# Sequence edits in a minibinder against HmoA

The target was the heme-degrading monooxygenase HmoA from Alphaproteobacteria.

Target sequence: MTPTNRLRSAIAATALTMASPAAADVTLINVFEVPAGQEQRAIAAWEEARDFLKTQPGYVTTTLHQAVTPDARFALINVATWTSAEAFAEATRRMREAGVFPAIEGLKINPALYRVVRGDESGTPEQD

Starting minibinder: SANEMIYVQMELKYMSHMNSLSKKQIKEAHEVRDYAHANIKKLTQEEMEELYDELMRVLEAPN

A model of the two together, with the target as the first chain:
């Protein structure tokens, strides 16, 4: 192993930083703390949001998960795929403008965007 | 671009706070976010970061 191989790789890596296209798929994970007794209202509100968002550019898919045990801090977790972070942000901005946004007292949402860095199906490629 | 990722962060932070905001906070948060969005190509990254910090001050203010 010589430093020369690292220098060749560094030159190639430098070229890779010059023109990143947008648009690696991103995963939205949104965890919900749901007040007791409000689960069905939260699910219904989520379905209204999903129905709007599925029409937006860059939407790929979504699934809503409910905890199987009653003491889970996050009673609901949404996992979605968007073609880009920018498409997600624009879609949520448009949803706000359309007035499609849940307002449930005590509901706490904690969304963030992720990319896959490891998996078990097909040697998931490392993300940038 | 860096500005687009800062704007994405602003949207995510708004979403995480929205159910606990007063009407005044909601209005102020919309003003900051809308300004950032409308000017995203004209603002420097430092200016976008200042708008993010302003948004966080609004979102975290006592109500």

All structures and binding outcomes described here were computed, and none was measured.

## E11A

According to the prediction, the E11A mutant bound far worse than the starting sequence, which served as the first working design. E11, in the binder's first helix, had only grazed target residues A89, T92 and R93, yet with alanine there the binder could not be placed reliably on the target. The edit was discarded. Such light contact did not explain so large a loss, but the glutamate's negative charge may have mattered beside the target's R93.

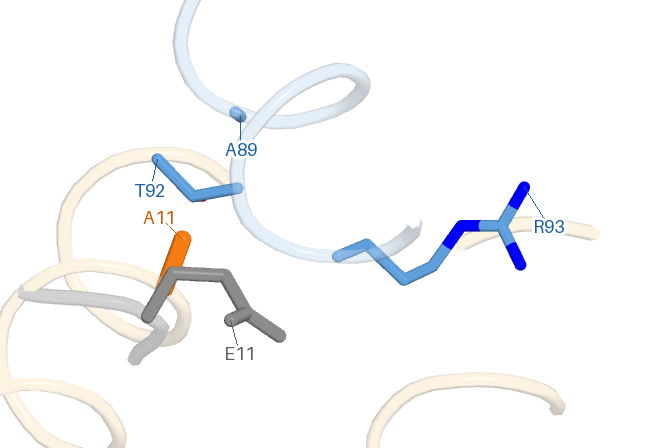
Close-up of E11A with target residues A89, T92 and R93, showing the old side chain in gray, the new one in orange and the target's residues in blue. Each close-up shows one of several predicted models, with close polar atoms joined by dashes; only those that persist from model to model count as bonds in the text.

## N19M+E31K

The N19M+E31K mutant was predicted to bind about as tightly as the working design. In the first helix, N19 had formed a hydrogen bond to the backbone of target loop residue L107, whereas methionine lay against the target's P102 and L107. Position 31, in the second helix, made no lasting contact with either charge. Nonpolar contact may have compensated for the lost hydrogen bond, although the two edits were not separated. Neither was kept.

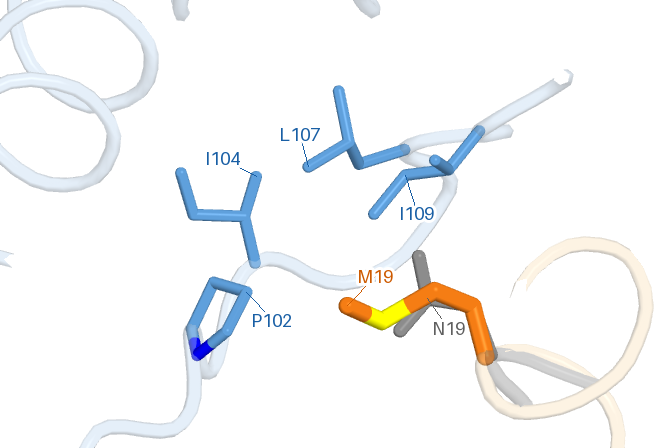
Close-up of N19M with target residues P102, I104, L107 and I109, with the old binder laid onto the new pose.

## E11K

Introducing E11K greatly impaired predicted binding, and the edit was rejected. As with alanine, no dependable binding arrangement emerged to replace the glutamate's faint contacts with the target's A89, T92 and R93. Lysine retained a long side chain, so length alone was apparently insufficient. Both substitutions removed a negative charge, which suggested that this arginine-bearing part of the target favored an acidic partner.

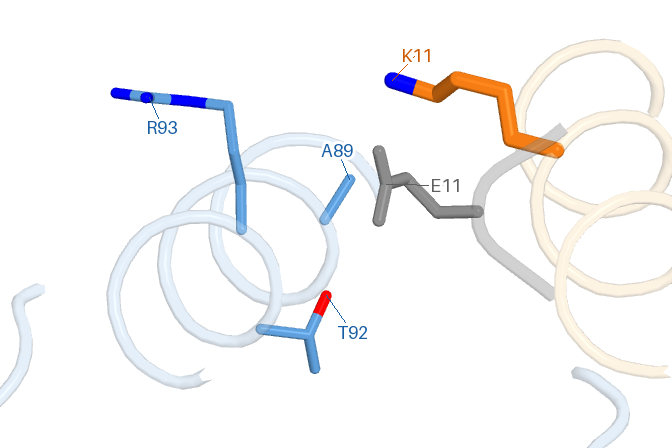
Close-up of E11K with target residues A89, T92 and R93.

## E4D

Compared with the working design, the binder carrying E4D showed essentially no change in predicted affinity. E4, near the start of the first helix, rested against the target's E86, bringing two negative charges together. The binder settled somewhat differently with the shorter aspartate, but both the contact and the charge pairing remained, so any repulsion presumably persisted. The edit was not adopted.

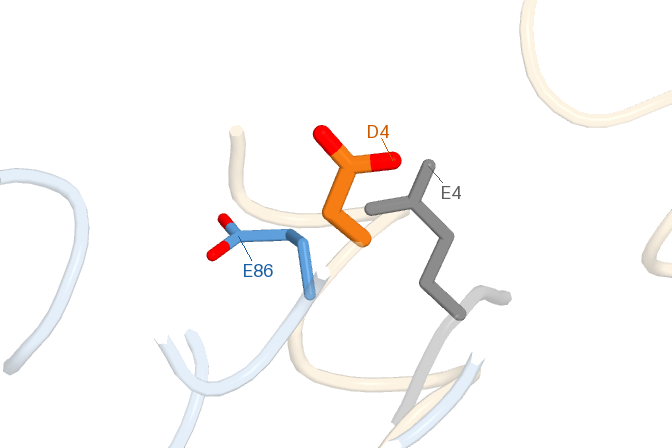
Close-up of E4D with target residue E86.

## E4M+S16Q

The prediction had the E4M+S16Q mutant binding better than the working design. Methionine at position 4 preserved the contact with the target's E86 without placing a like charge beside it. Further along the first helix, S16 had brushed target strand residues I109 and P111, and the longer glutamine also reached N110, still only lightly. The binder's H37 gained side-chain packing with the target's E90.

Relief of charge repulsion was a plausible cause, consistent with the neutral result for aspartate, but neither edit was tested alone. Both were carried into the new working design.

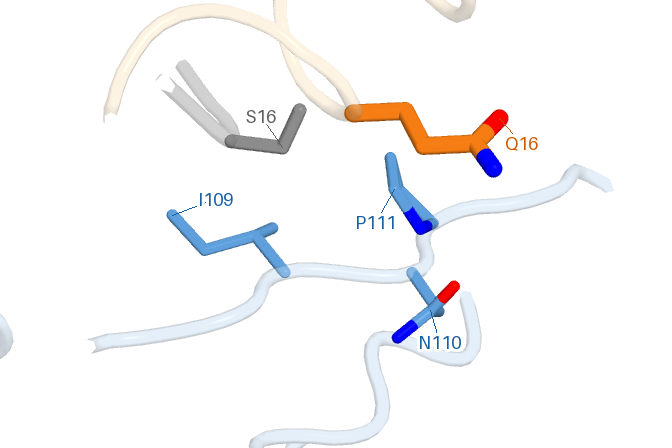
Close-up of S16Q with target residues I109, N110 and P111.

## S20A

The S20A mutant bound about as tightly as the working design in the model. Neither serine nor alanine at this first-helix position engaged the target consistently, so removing the hydroxyl group cost no evident interaction. Serine was retained.

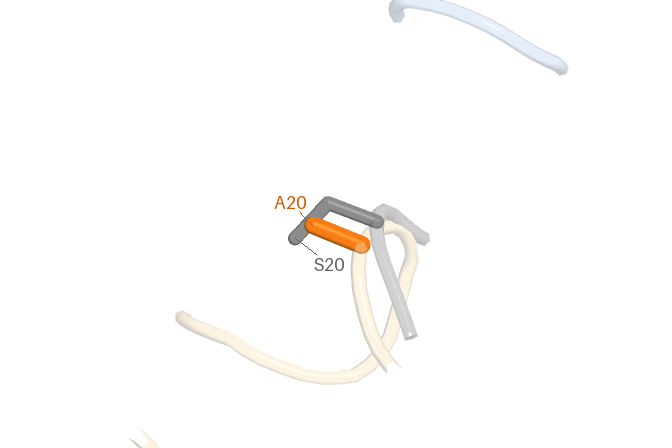
Close-up of S20A, with no target residue close enough to be drawn.

## E49M

When introduced into the binder, E49M had no appreciable effect on predicted binding. E49, in the third helix, had no stable partner on the target. Methionine lay against the target's R8 and I11, near its N-terminus and outside the main binding site. This added contact brought no evident benefit, and the edit was left out.

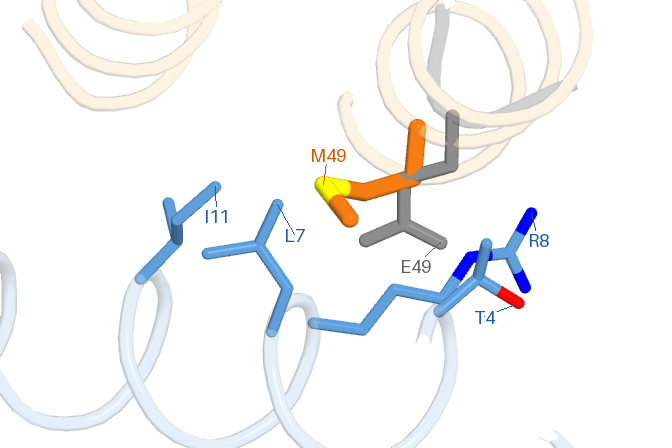
Close-up of E49M with target residues T4, L7, R8 and I11.

## L12Y+H37F

Relative to the working design, the binder carrying L12Y+H37F showed a large loss of predicted affinity. L12, in the first helix, had nestled among the target's F88, P111, A112 and L113. H37, in the second, had hydrogen-bonded to the target's E90 and lain against both E90 and R93. The mutant could not be positioned with confidence, so its contacts were unknown.

Tyrosine may have been too bulky for the leucine's site, and phenylalanine could not supply the histidine's hydrogen bond. Either could have contributed, and both edits were dropped.

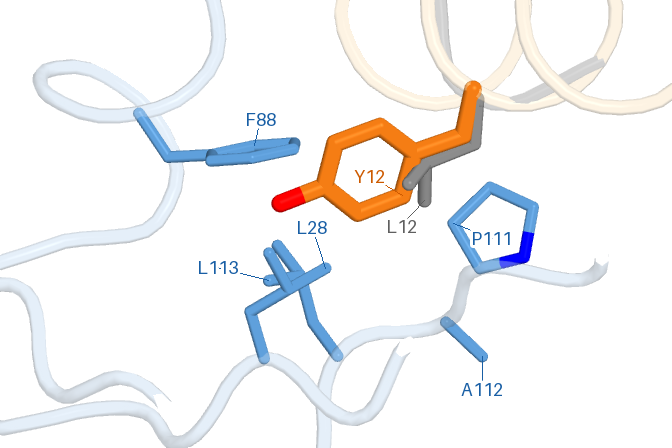
Close-up of L12Y with target residues L28, F88, P111, A112 and L113, with the mutant laid onto the earlier design's pose.

## R57I

According to the prediction, the R57I mutant bound much like the working design. Position 57, in the third helix, formed no persistent target contact as arginine or isoleucine. Exchanging a charged side chain for a hydrophobic one apparently mattered little there, and the edit was not kept.

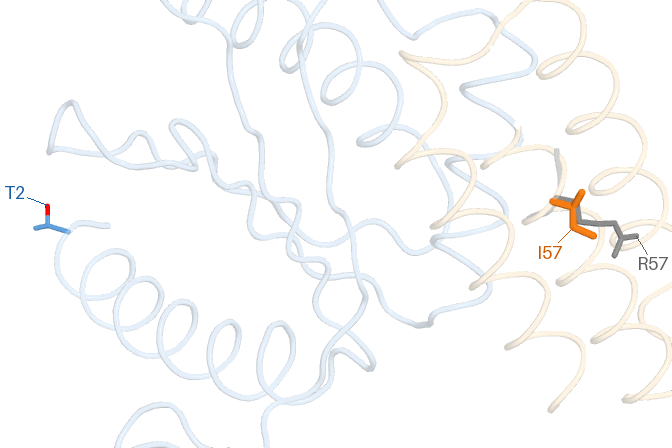
Close-up of R57I with target residue T2.

## H37Y

The H37Y mutant was computed to bind about as tightly as the working design. Like histidine, tyrosine hydrogen-bonded to the target's E90 and lay against E90 and R93. The binder moved somewhat, and its D34 gained a salt bridge with the target's R93, without a net benefit. A ring bearing a hydrogen-bonding group thus appeared adequate in either form. Histidine stayed in the working design.

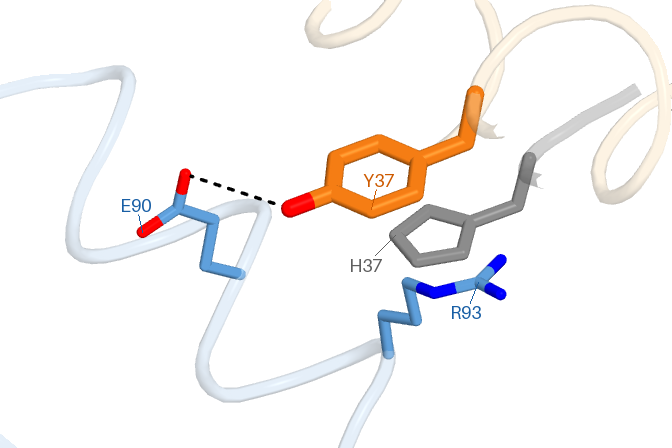
Close-up of H37Y with target residues E90 and R93.

## Q9N+L12M

Introducing Q9N+L12M impaired predicted binding. Position 9, in the first helix, had no regular target contact before or after the edit, while M12 touched the same target residues as leucine: F88, P111, A112 and L113. Elsewhere, the binder's Q16 gained a hydrogen bond to the backbone of the target's P111, and its Y7 lost contact with the target's A89.

Flexible methionine may have fitted less snugly than branched leucine, or asparagine, a poorer helix former than glutamine, may have unsettled the helix. The paired mutant could not distinguish these explanations, and it was discarded.

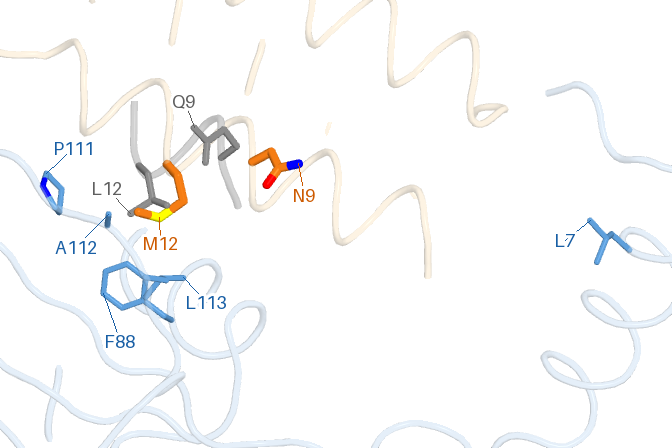
Close-up of L12M and Q9N with target residues L7, F88, P111, A112 and L113.

## M5L

Compared with the working design, the binder carrying M5L showed a loss of predicted affinity. M5, early in the first helix, had sat firmly against the target's A85, which leucine only skimmed. Both side chains are hydrophobic, so methionine's longer, unbranched shape was probably better able to reach this small helical residue. Methionine was retained.

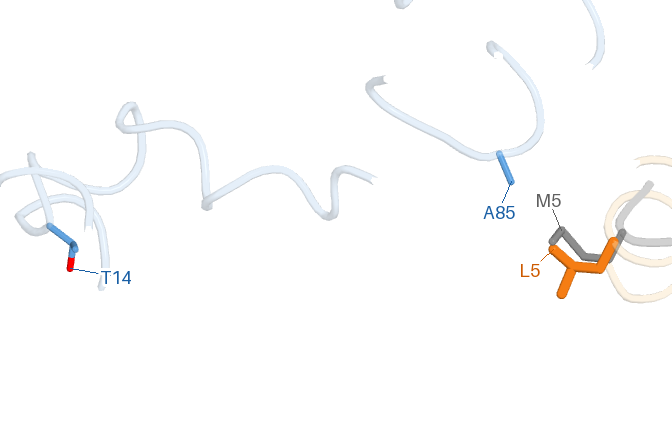
Close-up of M5L with target residues T14 and A85.

## H37R

The prediction indicated that the H37R mutant bound worse than the working design. Arginine still lay against the target's E90 and R93, and a salt bridge with E90 replaced the histidine's hydrogen bond. The binder's E11 also gained a salt bridge with the target's R96.

These gains did not account for the decline. One possibility was that a positive charge sat poorly beside the target's R93, a cost that tyrosine and a largely neutral histidine would have avoided. The edit was rejected.

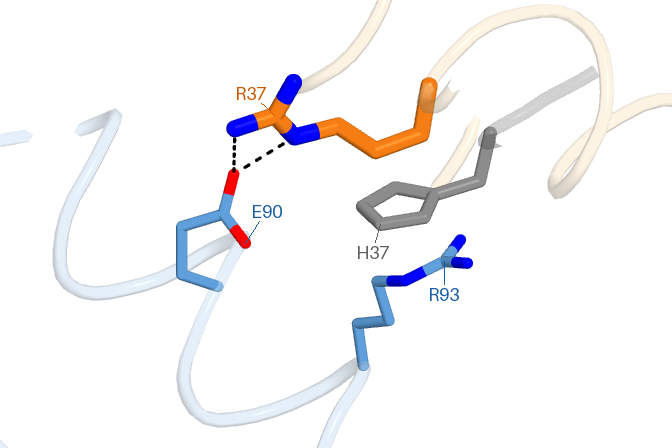
Close-up of H37R with target residues E90 and R93.

## I6F

The I6F mutant was expected to bind about as tightly as the working design. Although position 6 directly followed the binder's contacting M5, neither isoleucine nor the larger phenylalanine maintained contact with the target. Extra hydrophobic surface apparently had little to act on there, and the edit was not adopted.

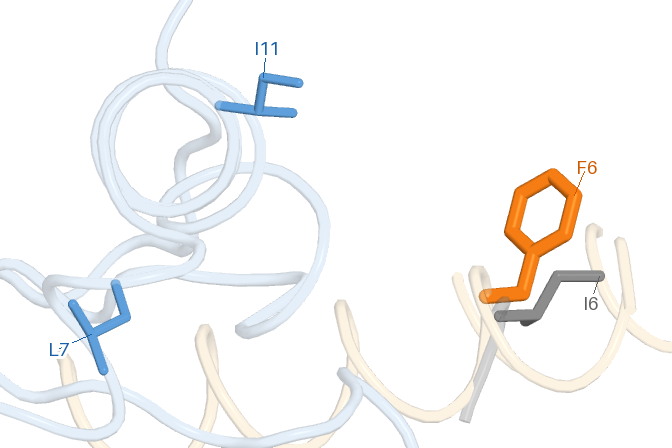
Close-up of I6F with target residues L7 and I11.

## M18W

When introduced into the binder, M18W improved predicted binding. In the working design, the first helix's M18 had lain against the target's R96 and loop residue F101, whereas tryptophan kept only the R96 contact. Other contacts along the helix became firmer, with the binder's E11 now resting against the target's A89 and R93, and its Q16 against the target's P111.

A broad indole ring can interact favorably with arginine, and it may also have helped to seat the helix more closely. The edit was carried into the working design.

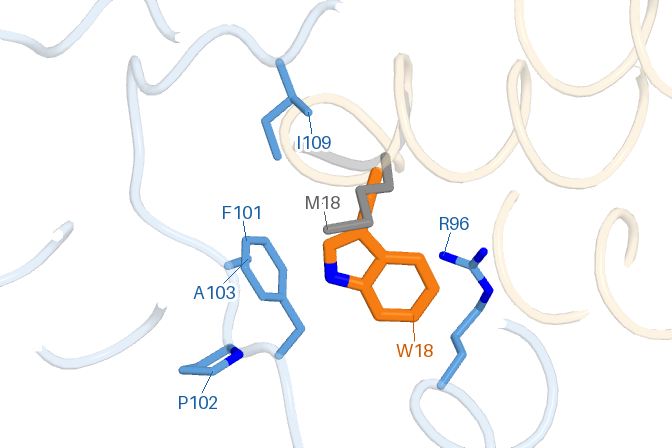
Close-up of M18W with target residues R96, F101, P102, A103 and I109.

## R33L

Relative to the working design, the binder carrying R33L showed a gain in predicted affinity. R33, in the second helix, had placed a positive charge close to the target's R96. Leucine instead lay against that arginine, the binder repositioned, and its D34 formed a salt bridge with R96. Contacts were lost between binder E11 and target A89, binder M15 and target F88, and binder W18 and target R96.

Removing the repulsion and opening the way for an acidic partner probably outweighed these losses. R33L joined the working design.

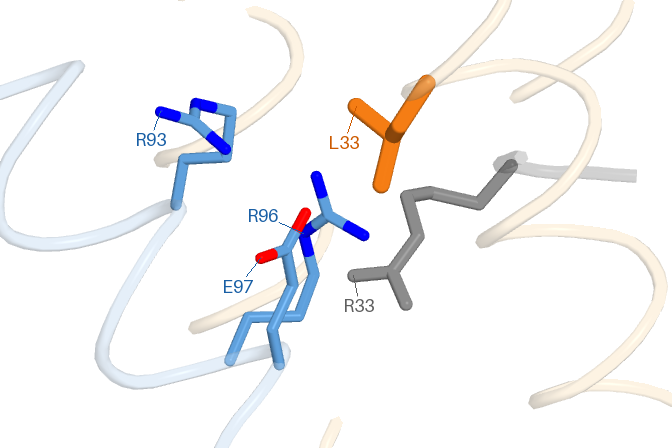
Close-up of R33L with target residues R93, R96 and E97.

## L12Y

According to the prediction, the L12Y mutant bound far worse than the working design, and it was discarded. Leucine had contacted the target's F88, P111 and A112. Tyrosine kept F88 and P111 but exchanged A112 for T92 and I109, and the binder was displaced. The binder's M4 gained contacts with the target's A85 and A89, and its M5 moved from the target's A85 to L113. Binder V8 lost target A85, and binder E11 lost target R93.

The larger ring appeared to push the first helix out of its favored position. It might therefore have been enough to explain the earlier L12Y+H37F result, although that mutant had a different background and H37F was never tested alone.

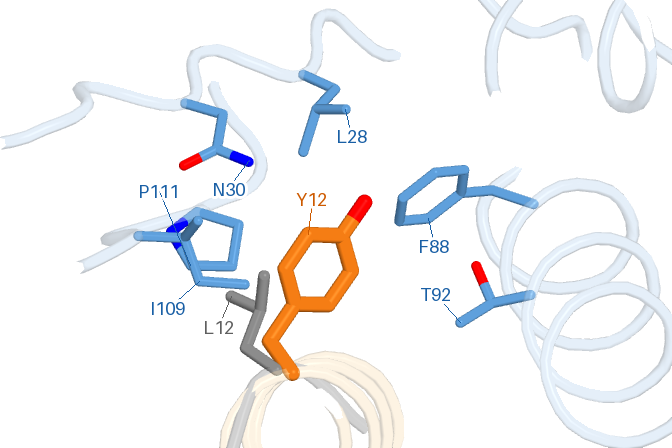
Close-up of L12Y with target residues L28, N30, F88, T92, I109 and P111, with the old binder laid onto the new pose.

## Final design

The best design carried E4M+S16Q+M18W+R33L. It was predicted to bind far better than the starting sequence, and its interface was modelled with confidence.

Final sequence: SANMMIYVQMELKYMQHWNSLSKKQIKEAHEVLDYAHANIKKLTQEEMEELYDELMRVLEAPN

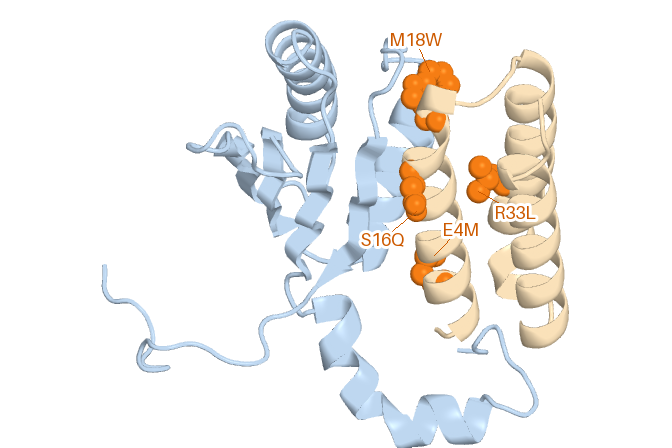
The whole final complex, with the target in pale blue, the binder in pale orange and the side chains that differ from the start as orange spheres.

## What the predictions favored

The binder's first helix carried most of the interface, largely through hydrophobic side chains of suitable size. Its M5, Y7 and V8 covered the target's A85 and A89, while L12, M15 and Q16 converged on the target's P111, with L12 also meeting F88 and A112. The predictions favored methionine over leucine at position 5, and leucine over bulky tyrosine at position 12. They also favored tryptophan at position 18, which lay against the target's F101 in the final model. The neighboring binder residue N19 hydrogen-bonded to the target backbone at I104 and L107, although a mutant with methionine there was tolerated.

Around the target's R93 and R96, the predictions favored acidic or neutral partners. The binder's E11 and D34 both formed salt bridges with R96 in the final model, and its Y14, H30 and L33 lay against the same arginine. Position 37 suited a hydrogen-bonding ring, histidine or tyrosine, facing the target's E90 and R93. An uncharged residue at position 4 also appeared preferable beside the target's E86, though this was seen only together with S16Q.

The changes to avoid were loss of the glutamate at position 11, tyrosine at 12, leucine at 5, the Q9N+L12M pair, and arginine at 33 or 37. The edits tried at binder positions 6, 20, 49 and 57, outside the main interface, made little predicted difference.